# Side-chain replacements in an antibody Fv designed against YunG

The starting design is an antibody Fv that lays its CDR-H3 along a strand of YunG, an uncharacterized *Bacillus subtilis* protein.

Target: MEHVKYILKQSWSRHSSSKWTEECPSCGQCGVTALVIQDHFGGTIFKTRVDESWHFYNSINGVVYDFTSEQFQAPIEYQHIPSSREEAFLDTNEEQYQHLREAFSRHMNSISEET

Starting design: VH: EVQLVESGGGLVQPGRSLRLSCTASGFTLSDYFMSWVRQAPGKGLEWVAEIGAKYDGYHTEYAESVKGRFTISRDDSKSIVYLQMNSLRTEDTALYYCTREPLVTITDNNPTETDPEVWGKGTTVTVSS VL: DIQMTQSPSSVSASVGDRVTITCRASQSVFFLLNWYQQKPGKAPKLLIYAADYLASGVPSRFSGSGSGTDFTLTISSLQPEDFASYFCQQEFGDKHTFGGGTKVEME

Predicted starting complex, target first:
């Protein structure tokens, strides 16, 4: 778990979301992150309502993970509403998705080779 | 009270069939992944089969040793999980547990476990000539 | 299939000892590794999920570590109730295979 969060932090950039900053690397990244996590670990994409937007996150083998929860200043309510790749993709674009996917895969392979 | 009660075990001859039932109470079965795990006398644990929750599309998976012979299914309206065991062999002799997988939400390395993993007491299957 | 190799198969230890059990996967399972405890005549009890998260009600003397192929369960100071069998299980592959188990018994 901690390794995946570390890899994500190294992989997030302004190229995976226009809201990225050094102070909030996970800002704007929830849809693209949910897609990339599902690519590698399978499972289901969940959504919950945060203000007037959907927030996307993952269920892997029945365990729910929100890898981008640090973008929020206070705890949010998790409704665990089933979603899809199509809905999560509305929150991003092909260029942003491909960028994060490639960066994540590269950093995952780097870590595996060192251990 | 959350409970899983297995039934349908017994003594059978090789080549015969049995159907195990796992009756669930105290929770909405459709929300959970469910599994069967077995343990032969004096041996370790062996994962047998899994069936996903409704949101997962009820995906099923089987151990290689039982694939093609066993079928996991669920009837969420009756709160029952089944294991149909065909072409039984002596090596299928075991205590069979039904399990409800946990519901956990992990944020910022702080897990919130809303629903713990649950195991039944098991039902014994003995396959002997 | 992903094979899980546990070692040692048994360990003799005394109350207060630090006990370490290892589990090796035949291929990477990333962080998707659970640890279970089982006492004789009882159903297994989940101790640790996702490699290093303690299940509800599990004492802090239990800890998990590792990722990829090599995983460790540690009991920092063995208590009388900790004499039991311990199993790892991976959940990355389609077939959620268990390790062979480790029996922790009184020296």
């Amino acid at each position: 778990m901690e390794h995946v969060k570390y890899i994500l932090k190294q992989s997030w950039s302004r190229h995976s979301s226009s809201k990225w900053t050094e102070e909030c690397p996970s800002c704007g990244q929830c849809g693209v992150t949910a897609l990339v996590i599902q690519d590698h670990f399978g499972g289901t994409i969940f959504k919950t309502r945060v203000d007037e937007s959907w927030h996307f996150y993952n269920s892997i083998n029945g365990v729910v993970y929100d890898f981008t929860s640090e973008q929020f200043q206070a705890p949010i309510e998790y409704q665990h509403i089933p979603s899809s790749r199509e809905e999560a993709f509305l929150d991003t674009n092909e260029e942003q998705y491909q960028h994060l996917r490639e960066a994540f895969s590269r950093h995952m392979n780097s870590i595996s080779e060192e251990t | 009270e959350v409970q899983l009660v297995e039934s349908g075990g017994g003594l059978v001859q090789p080549g015969r069939s049995l159907r195990l039932s796992c009756t669930a109470s105290g929770f909405t079965l459709s929300d959970y992944f469910m599994s069967w795990v077995r343990q032969a006398p004096g041996k370790g644990l062996e994962w047998v089969a899994e069936i996903g929750a409704k949101y997962d599309g009820y995906h099923t998976e089987y151990a290689e040793s039982v694939k093609g012979r066993f079928t996991i299914s669920r009837d969420d309206s009756k709160s029952i999980v089944y294991l149909q065991m065909n072409s039984l062999r002596t090596e299928d002799t075991a205590l069979y547990y039904c399990t409800r997988e946990p519901l956990v939400t992990i944020t910022d390395n702080n897990p919130t476990e809303t629903d713990p993993e649950v195991w039944g007491k098991g039902t014994t299957v003995t396959v002997s000539s | 299939d992903i094979q899980m190799t546990q070692s040692p198969s048994s360990v003799s230890a005394s109350v207060g000892d630090r006990v370490t059990i290892t589990c090796r996967a035949s291929q990477s399972v990333f962080f998707l590794l659970n640890w279970y405890q089982q006492k004789p005549g009882k159903a297994p009890k989940l101790l640790i999920y996702a490699a290093d998260y303690l299940a509800s009600g599990v004492p802090s003397r239990f800890s998990g570590s590792g990722s990829g192929t090599d995983f460790t369960l540690t009991i920092s100071s063995l208590q009388p109730e900790d004499f039991a069998s311990y199993f790892c299980q991976q959940e990355f592959g389609d077939k959620h295979t268990f390790g062979g188990g480790t029996k922790v018994e009184m020296e």

Numbering is sequential along each chain; binder residues are marked VH or VL, and unmarked residues are the target's. VH Val104 and VH Ile106 pair their backbones with Val64, the latter also with Asp66. VH Tyr55 rests against Thr44, Phe46, Ser59 and Pro82, while VL Phe30, VL Phe31 and VL Phe92 gather around Phe41. All structures and outcomes here are computational predictions of the interface, not measurements.

## Candidate 1

VH Y55S/D56Q/N109K with VL F31V gives a large predicted loss against the starting design, the initial reference. No reliable binding geometry emerges. Removing two well-contacted rings, VH Tyr55 and VL Phe31, is a plausible cause.

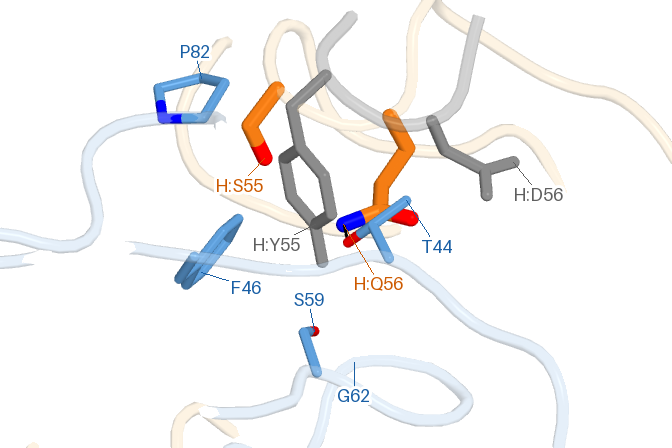
VH Y55S/D56Q near Thr44, Phe46 and Pro82, with old side chains gray, new ones orange and target residues blue. Here and below, any dashes link polar atoms that lie close in one sampled model; the text follows the consensus of the predictions, so the two can differ.

## Candidate 2

VH E101A/L103F is predicted to bind better and becomes the reference. VH Leu103 only grazes the target, whereas phenylalanine lies against Val64 and His80; the alanine gives up a marginal contact with Asn61. The broader ring probably covers this surface better, although neither replacement is tested alone.

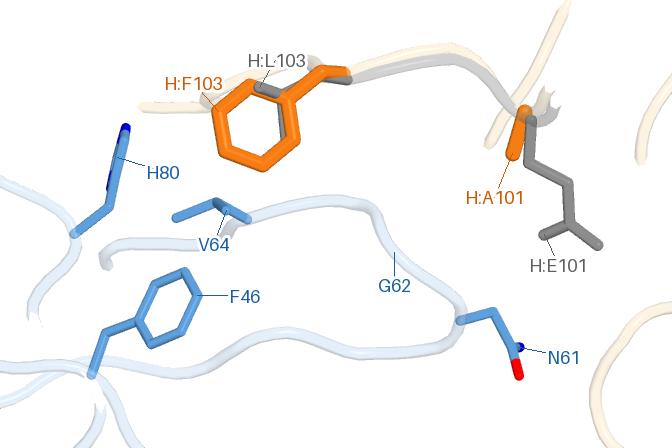
VH E101A/L103F near Asn61, Val64 and His80.

## Candidate 3

With VH N110S/P111T and VL K95P, predicted affinity increases, and all three are carried forward. None of these positions holds a steady target contact before or after. Removing one proline and adding another may alter loop conformation.

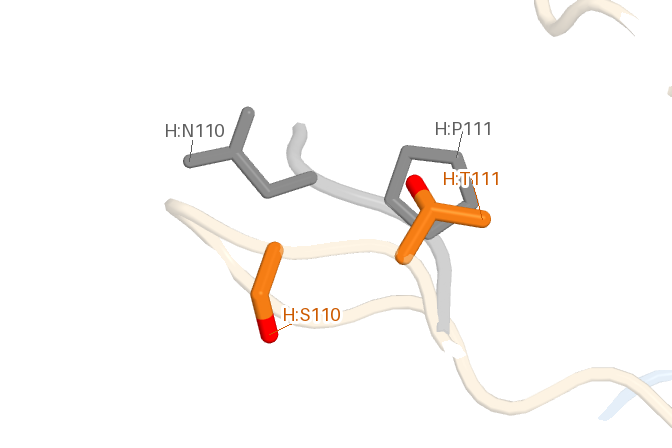
VH N110S/P111T, with no target residue close enough to show.

## Candidate 4

VH I106F with VL F31V/L32M is predicted to weaken binding. VH Phe106 keeps the isoleucine's contacts, but VL Val31 loses the ring's packing against Met1, Val4, Phe41 and Tyr65, and VL Met32 scarcely reaches Phe41 and Ile60. VH Thr105 also disengages from Tyr78 and His80. Looser hydrophobic packing likely contributes.

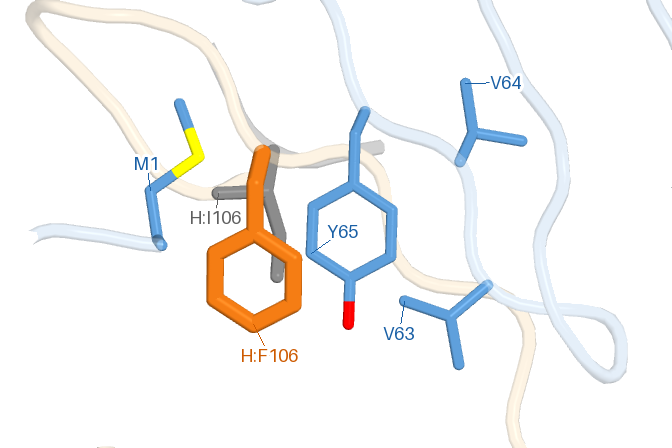
VH I106F near Met1, Val63 and Tyr65.

## Candidate 5

VL L32F/E91T leaves predicted binding essentially unchanged. VL Phe32 adds Tyr65 to its contacts while VL Phe31 loses Phe41, perhaps an even exchange. VL residue 91 bonds to Asn61 through its backbone, which threonine provides equally well.

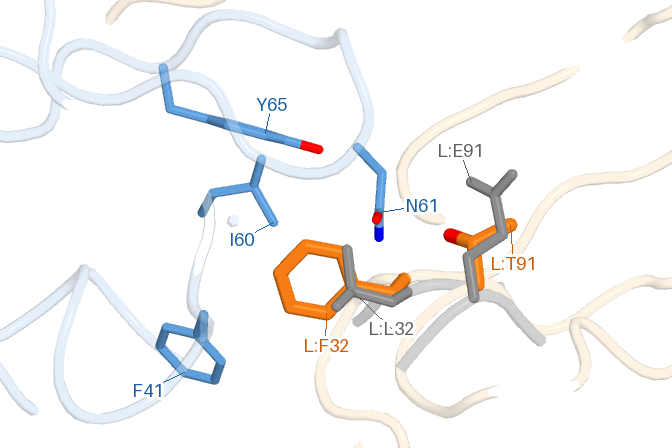
VL L32F/E91T near Phe41, Ile60, Asn61 and Tyr65.

## Candidate 6

VH S30G/G52K/T112E with VL L32F is predicted to bind about as well as the reference. The three VH positions make no steady target contact, and VL Phe32 meets the leucine's partners. VH Asp56 gains a hydrogen bond to Thr44, while VL Phe31 again loses Phe41.

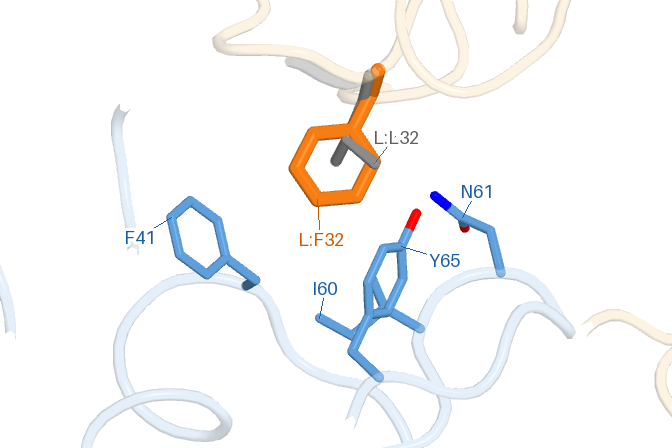
VL L32F near Phe41 and Ile60.

## Candidate 7

For VH F33L with VL L32F, predicted affinity decreases. VH Phe33 covers Asn61 and Gly62, whereas leucine merely brushes Asn61. VL Phe32 reaches Tyr65, but VH Ile106 loses Met1 and VH Tyr55 its hydrogen bond to Ser59, so the cost may be distributed.

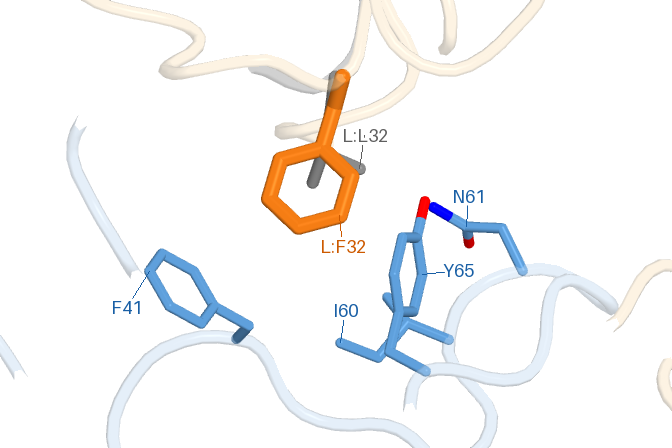
VL L32F near Phe41, Ile60 and Tyr65.

## Candidate 8

VH F33L/G57N/N109T with VL L32F yields no clear predicted change. VH Leu33 loses steady contact with the target, and VL Phe32 adds Tyr65. The two replacements that distinguish this from candidate 7 make no steady contact, leaving the difference unexplained.

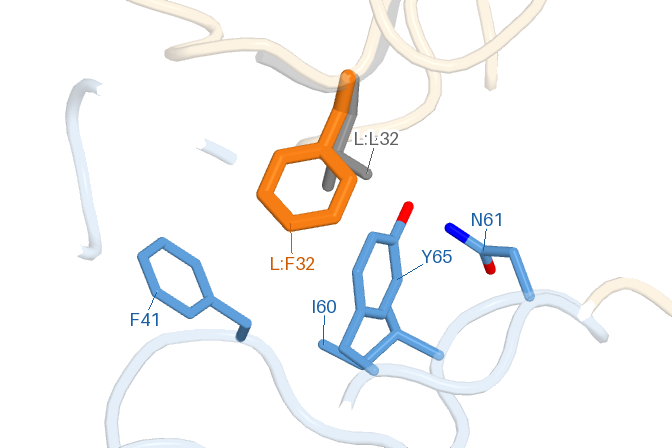
VL L32F beside Phe41, Ile60 and Tyr65.

## Candidate 9

Predicted binding is about the same with VH Y32F/Y58G/D108V. VH Val108 gives up the aspartate's salt bridge to Lys5 and several hydrogen bonds, but also removes a negative charge beside Glu70. These effects may cancel. The other two positions lack steady contacts.

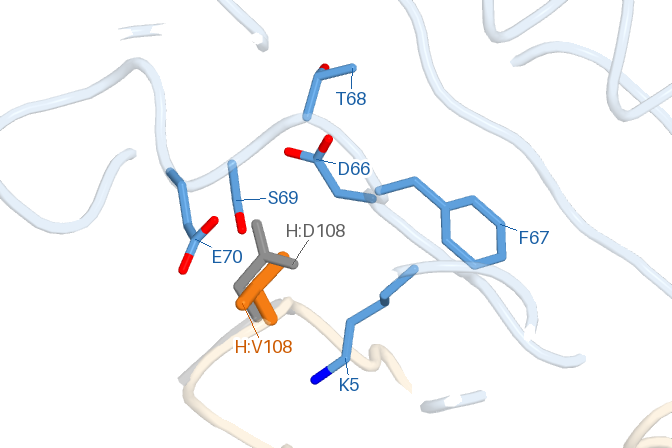
VH D108V near Lys5, Ser69 and Glu70.

## Candidate 10

VH Y32H/F33L/G52K has little effect on predicted affinity. VH Leu33 keeps Asn61 but loses Gly62, and the other two do not engage the target. As in candidate 8, the ring at VH 33 appears dispensable in some combinations.

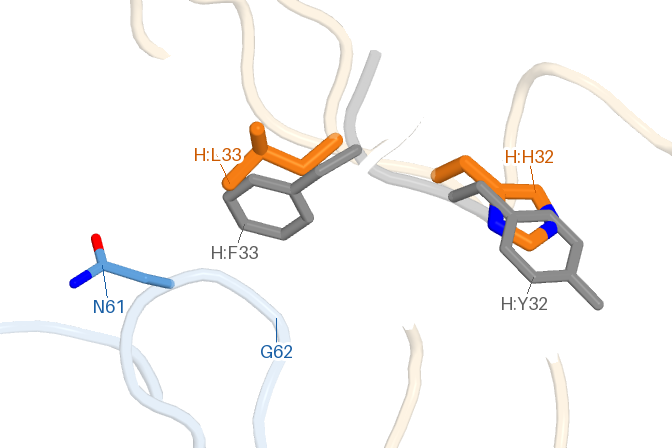
VH Y32H/F33L with Asn61 and Gly62.

## Candidate 11

VH Y55N with VL Y53F produces a slight predicted loss. VL Phe53 retains Met1. VH Asn55 still meets Phe46 and Pro82, but hydrogen-bonds to the His80 backbone instead of Ser59. VH Phe103 loses packing against Val64, and VH Thr105 against His80, possibly outweighing new contacts from VH Asp56.

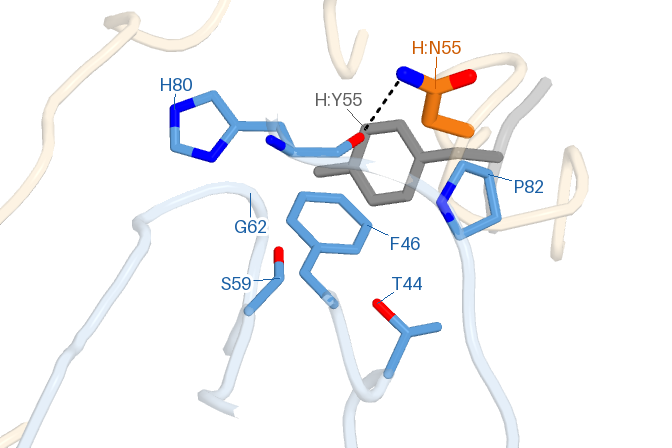
VH Y55N near Phe46, Ser59, His80 and Pro82.

## Candidate 12

VH G52K/D108T with VL G93S is predicted to bind worse. VH Thr108 still hydrogen-bonds to Ser69 but cannot form the Lys5 salt bridge; the other two have no steady contacts. Candidate 9 tolerates losing that bridge, so it is at most a partial explanation.

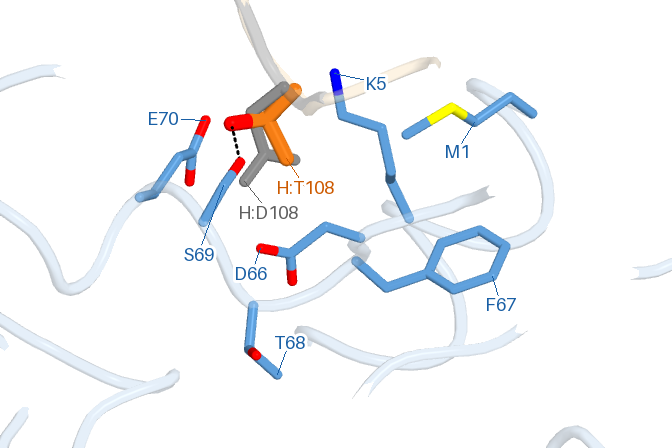
VH D108T near Lys5, Ser69 and Glu70.

## Candidate 13

VH S30G/G52K/Y58G with VL L32F brings a slight predicted gain and becomes the reference. VH Lys52 now grazes Asn61, VL Phe32 keeps Phe41 and Ile60, and VH Asp56 bonds to Thr44 as VH Tyr55 releases Ser59. Candidate 6 shares three of these replacements without benefit, and the contacts do not identify the cause.

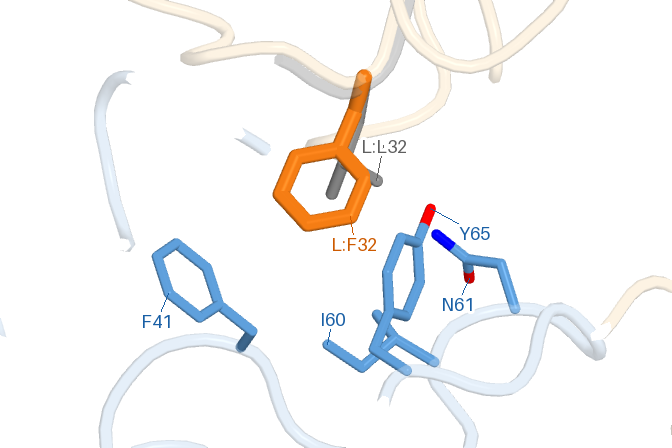
VL L32F with Phe41, Ile60 and Asn61.

## Candidate 14

With VH Y55W/I106H/D108R, predicted affinity decreases sharply. VH His106 loses Val63 and the backbone bond to Asp66, suggesting that a polar ring fits this hydrophobic site poorly. VH Trp55 trades Pro82 for Ser59, and VH Arg108 forms a salt bridge with Glu70 instead of Lys5 while shedding hydrogen bonds. Any of the three could contribute.

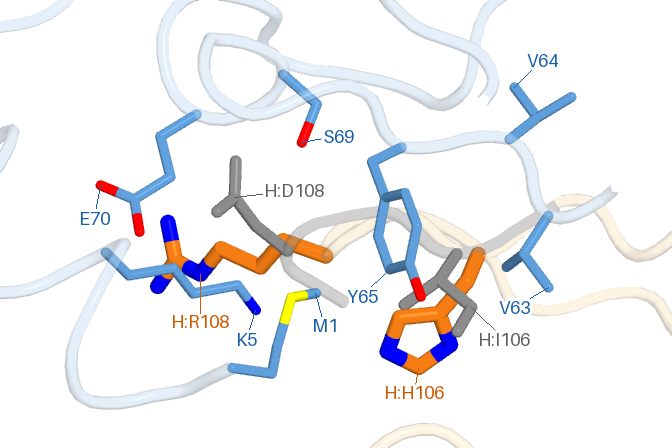
VH I106H/D108R near Lys5, Val63, Tyr65 and Glu70.

## Candidate 15

VH T105V with VL F32L leaves predicted affinity roughly level. Lacking a hydroxyl, VH Val105 cannot hydrogen-bond to His80 and keeps only Val64. VL Leu32 retains Phe41 and Ile60, while VL Phe31 regains Phe41, which may help compensate.

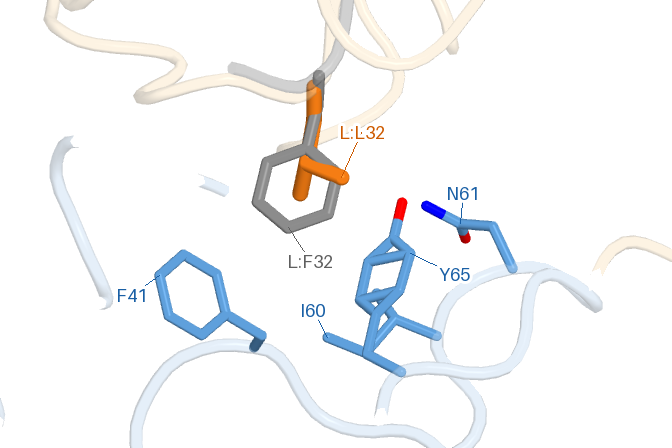
VL F32L near Phe41 and Ile60.

## Candidate 16

Predicted binding is reduced by VH A101D/F103R/D108F with VL F32L. VH Arg103 abandons Val64 and His80, consistent with a preference for a ring there. VH Phe108 lies against Lys5, Lys9 and Glu70 without the aspartate's side-chain bonds, and VL Leu32 loses Phe41. Their effects cannot be separated.

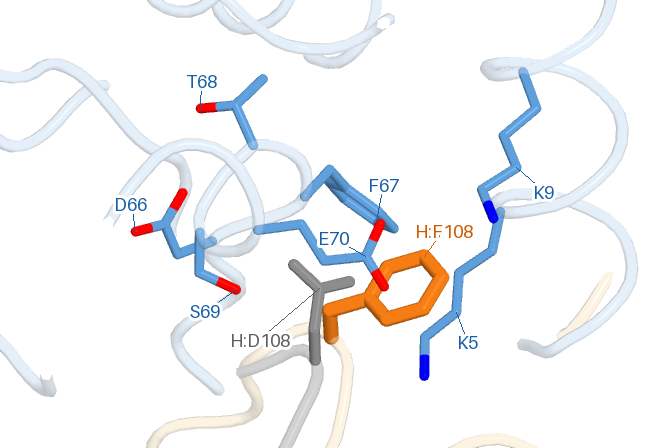
VH D108F near Lys5, Lys9 and Glu70.

## Candidate 17

VH V104L with VL F31V results in a predicted loss. VH Leu104 preserves the Val64 backbone bond and adds Val63, whereas VL Val31 exchanges Met1, Val4 and Tyr65 for His3. Every candidate containing VL F31V fares worse, suggesting that valine is too small here, although it is never tested alone.

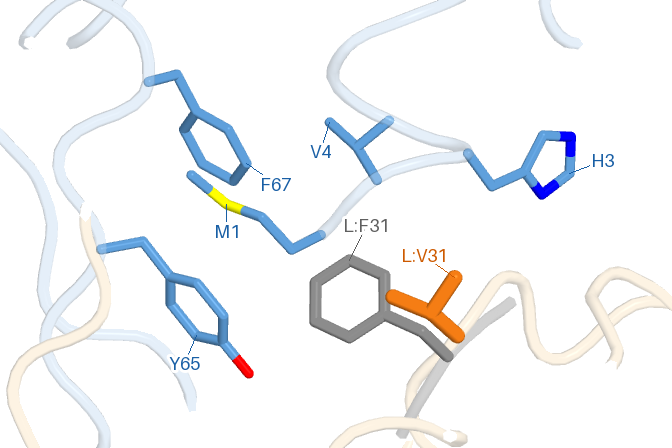
VL F31V near Met1, His3, Val4 and Tyr65.

## Candidate 18

VH G30S/F33H/D108V is predicted to weaken binding. VH His33 loses Gly62, VH Val108 loses the salt bridge and several hydrogen bonds, and VH Ser30 has no steady contact. Similar losses are tolerated in candidates 9 and 10, so their combination or the changed background may matter.

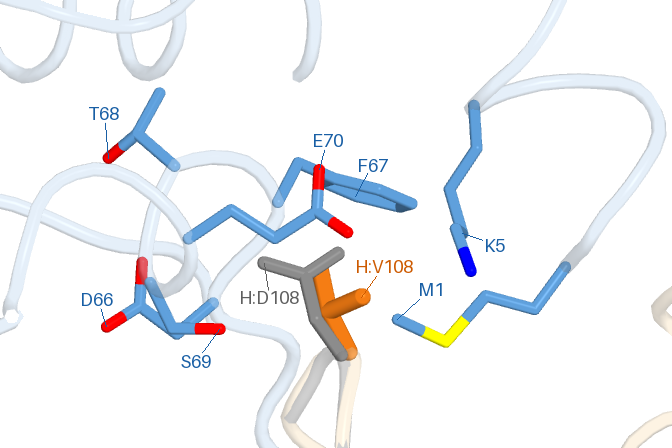
VH D108V beside Lys5, Ser69 and Glu70.

## Final design and target preferences

Candidate 13 is the best overall and is predicted to bind far better than the starting design. It carries VH S30G/G52K/Y58G/E101A/L103F/N110S/P111T and VL L32F/K95P.

Final design: VH: EVQLVESGGGLVQPGRSLRLSCTASGFTLGDYFMSWVRQAPGKGLEWVAEIKAKYDGGHTEYAESVKGRFTISRDDSKSIVYLQMNSLRTEDTALYYCTRAPFVTITDNSTTETDPEVWGKGTTVTVSS VL: DIQMTQSPSSVSASVGDRVTITCRASQSVFFFLNWYQQKPGKAPKLLIYAADYLASGVPSRFSGSGSGTDFTLTISSLQPEDFASYFCQQEFGDPHTFGGGTKVEME

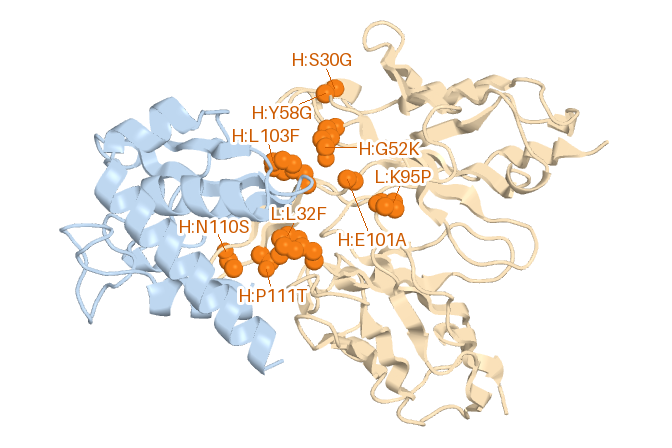
The final complex, with the target pale blue, the binder pale orange and side chains that differ from the start as orange spheres.

The predictions favor a CDR-H3 backbone paired with Val64 and Asp66, supported by hydrophobic VH Ile106 and an aromatic ring at VH 103 over Val64 and His80. Around it, they favor VH Tyr55 against Phe46 and Pro82, and VL Phe31 against Met1, Val4 and Tyr65. VL Phe30 and VL Phe92, never varied, cover Phe41, where VL 32 accepts leucine or phenylalanine. Aspartate at VH 108 suits Lys5 and Ser69 despite nearby Glu70, though valine is tolerated once.

With the caution that every candidate combines replacements, the predictions argue against shrinking VL 31 or VH 55, and against polar or charged side chains at VH 103 and VH 106.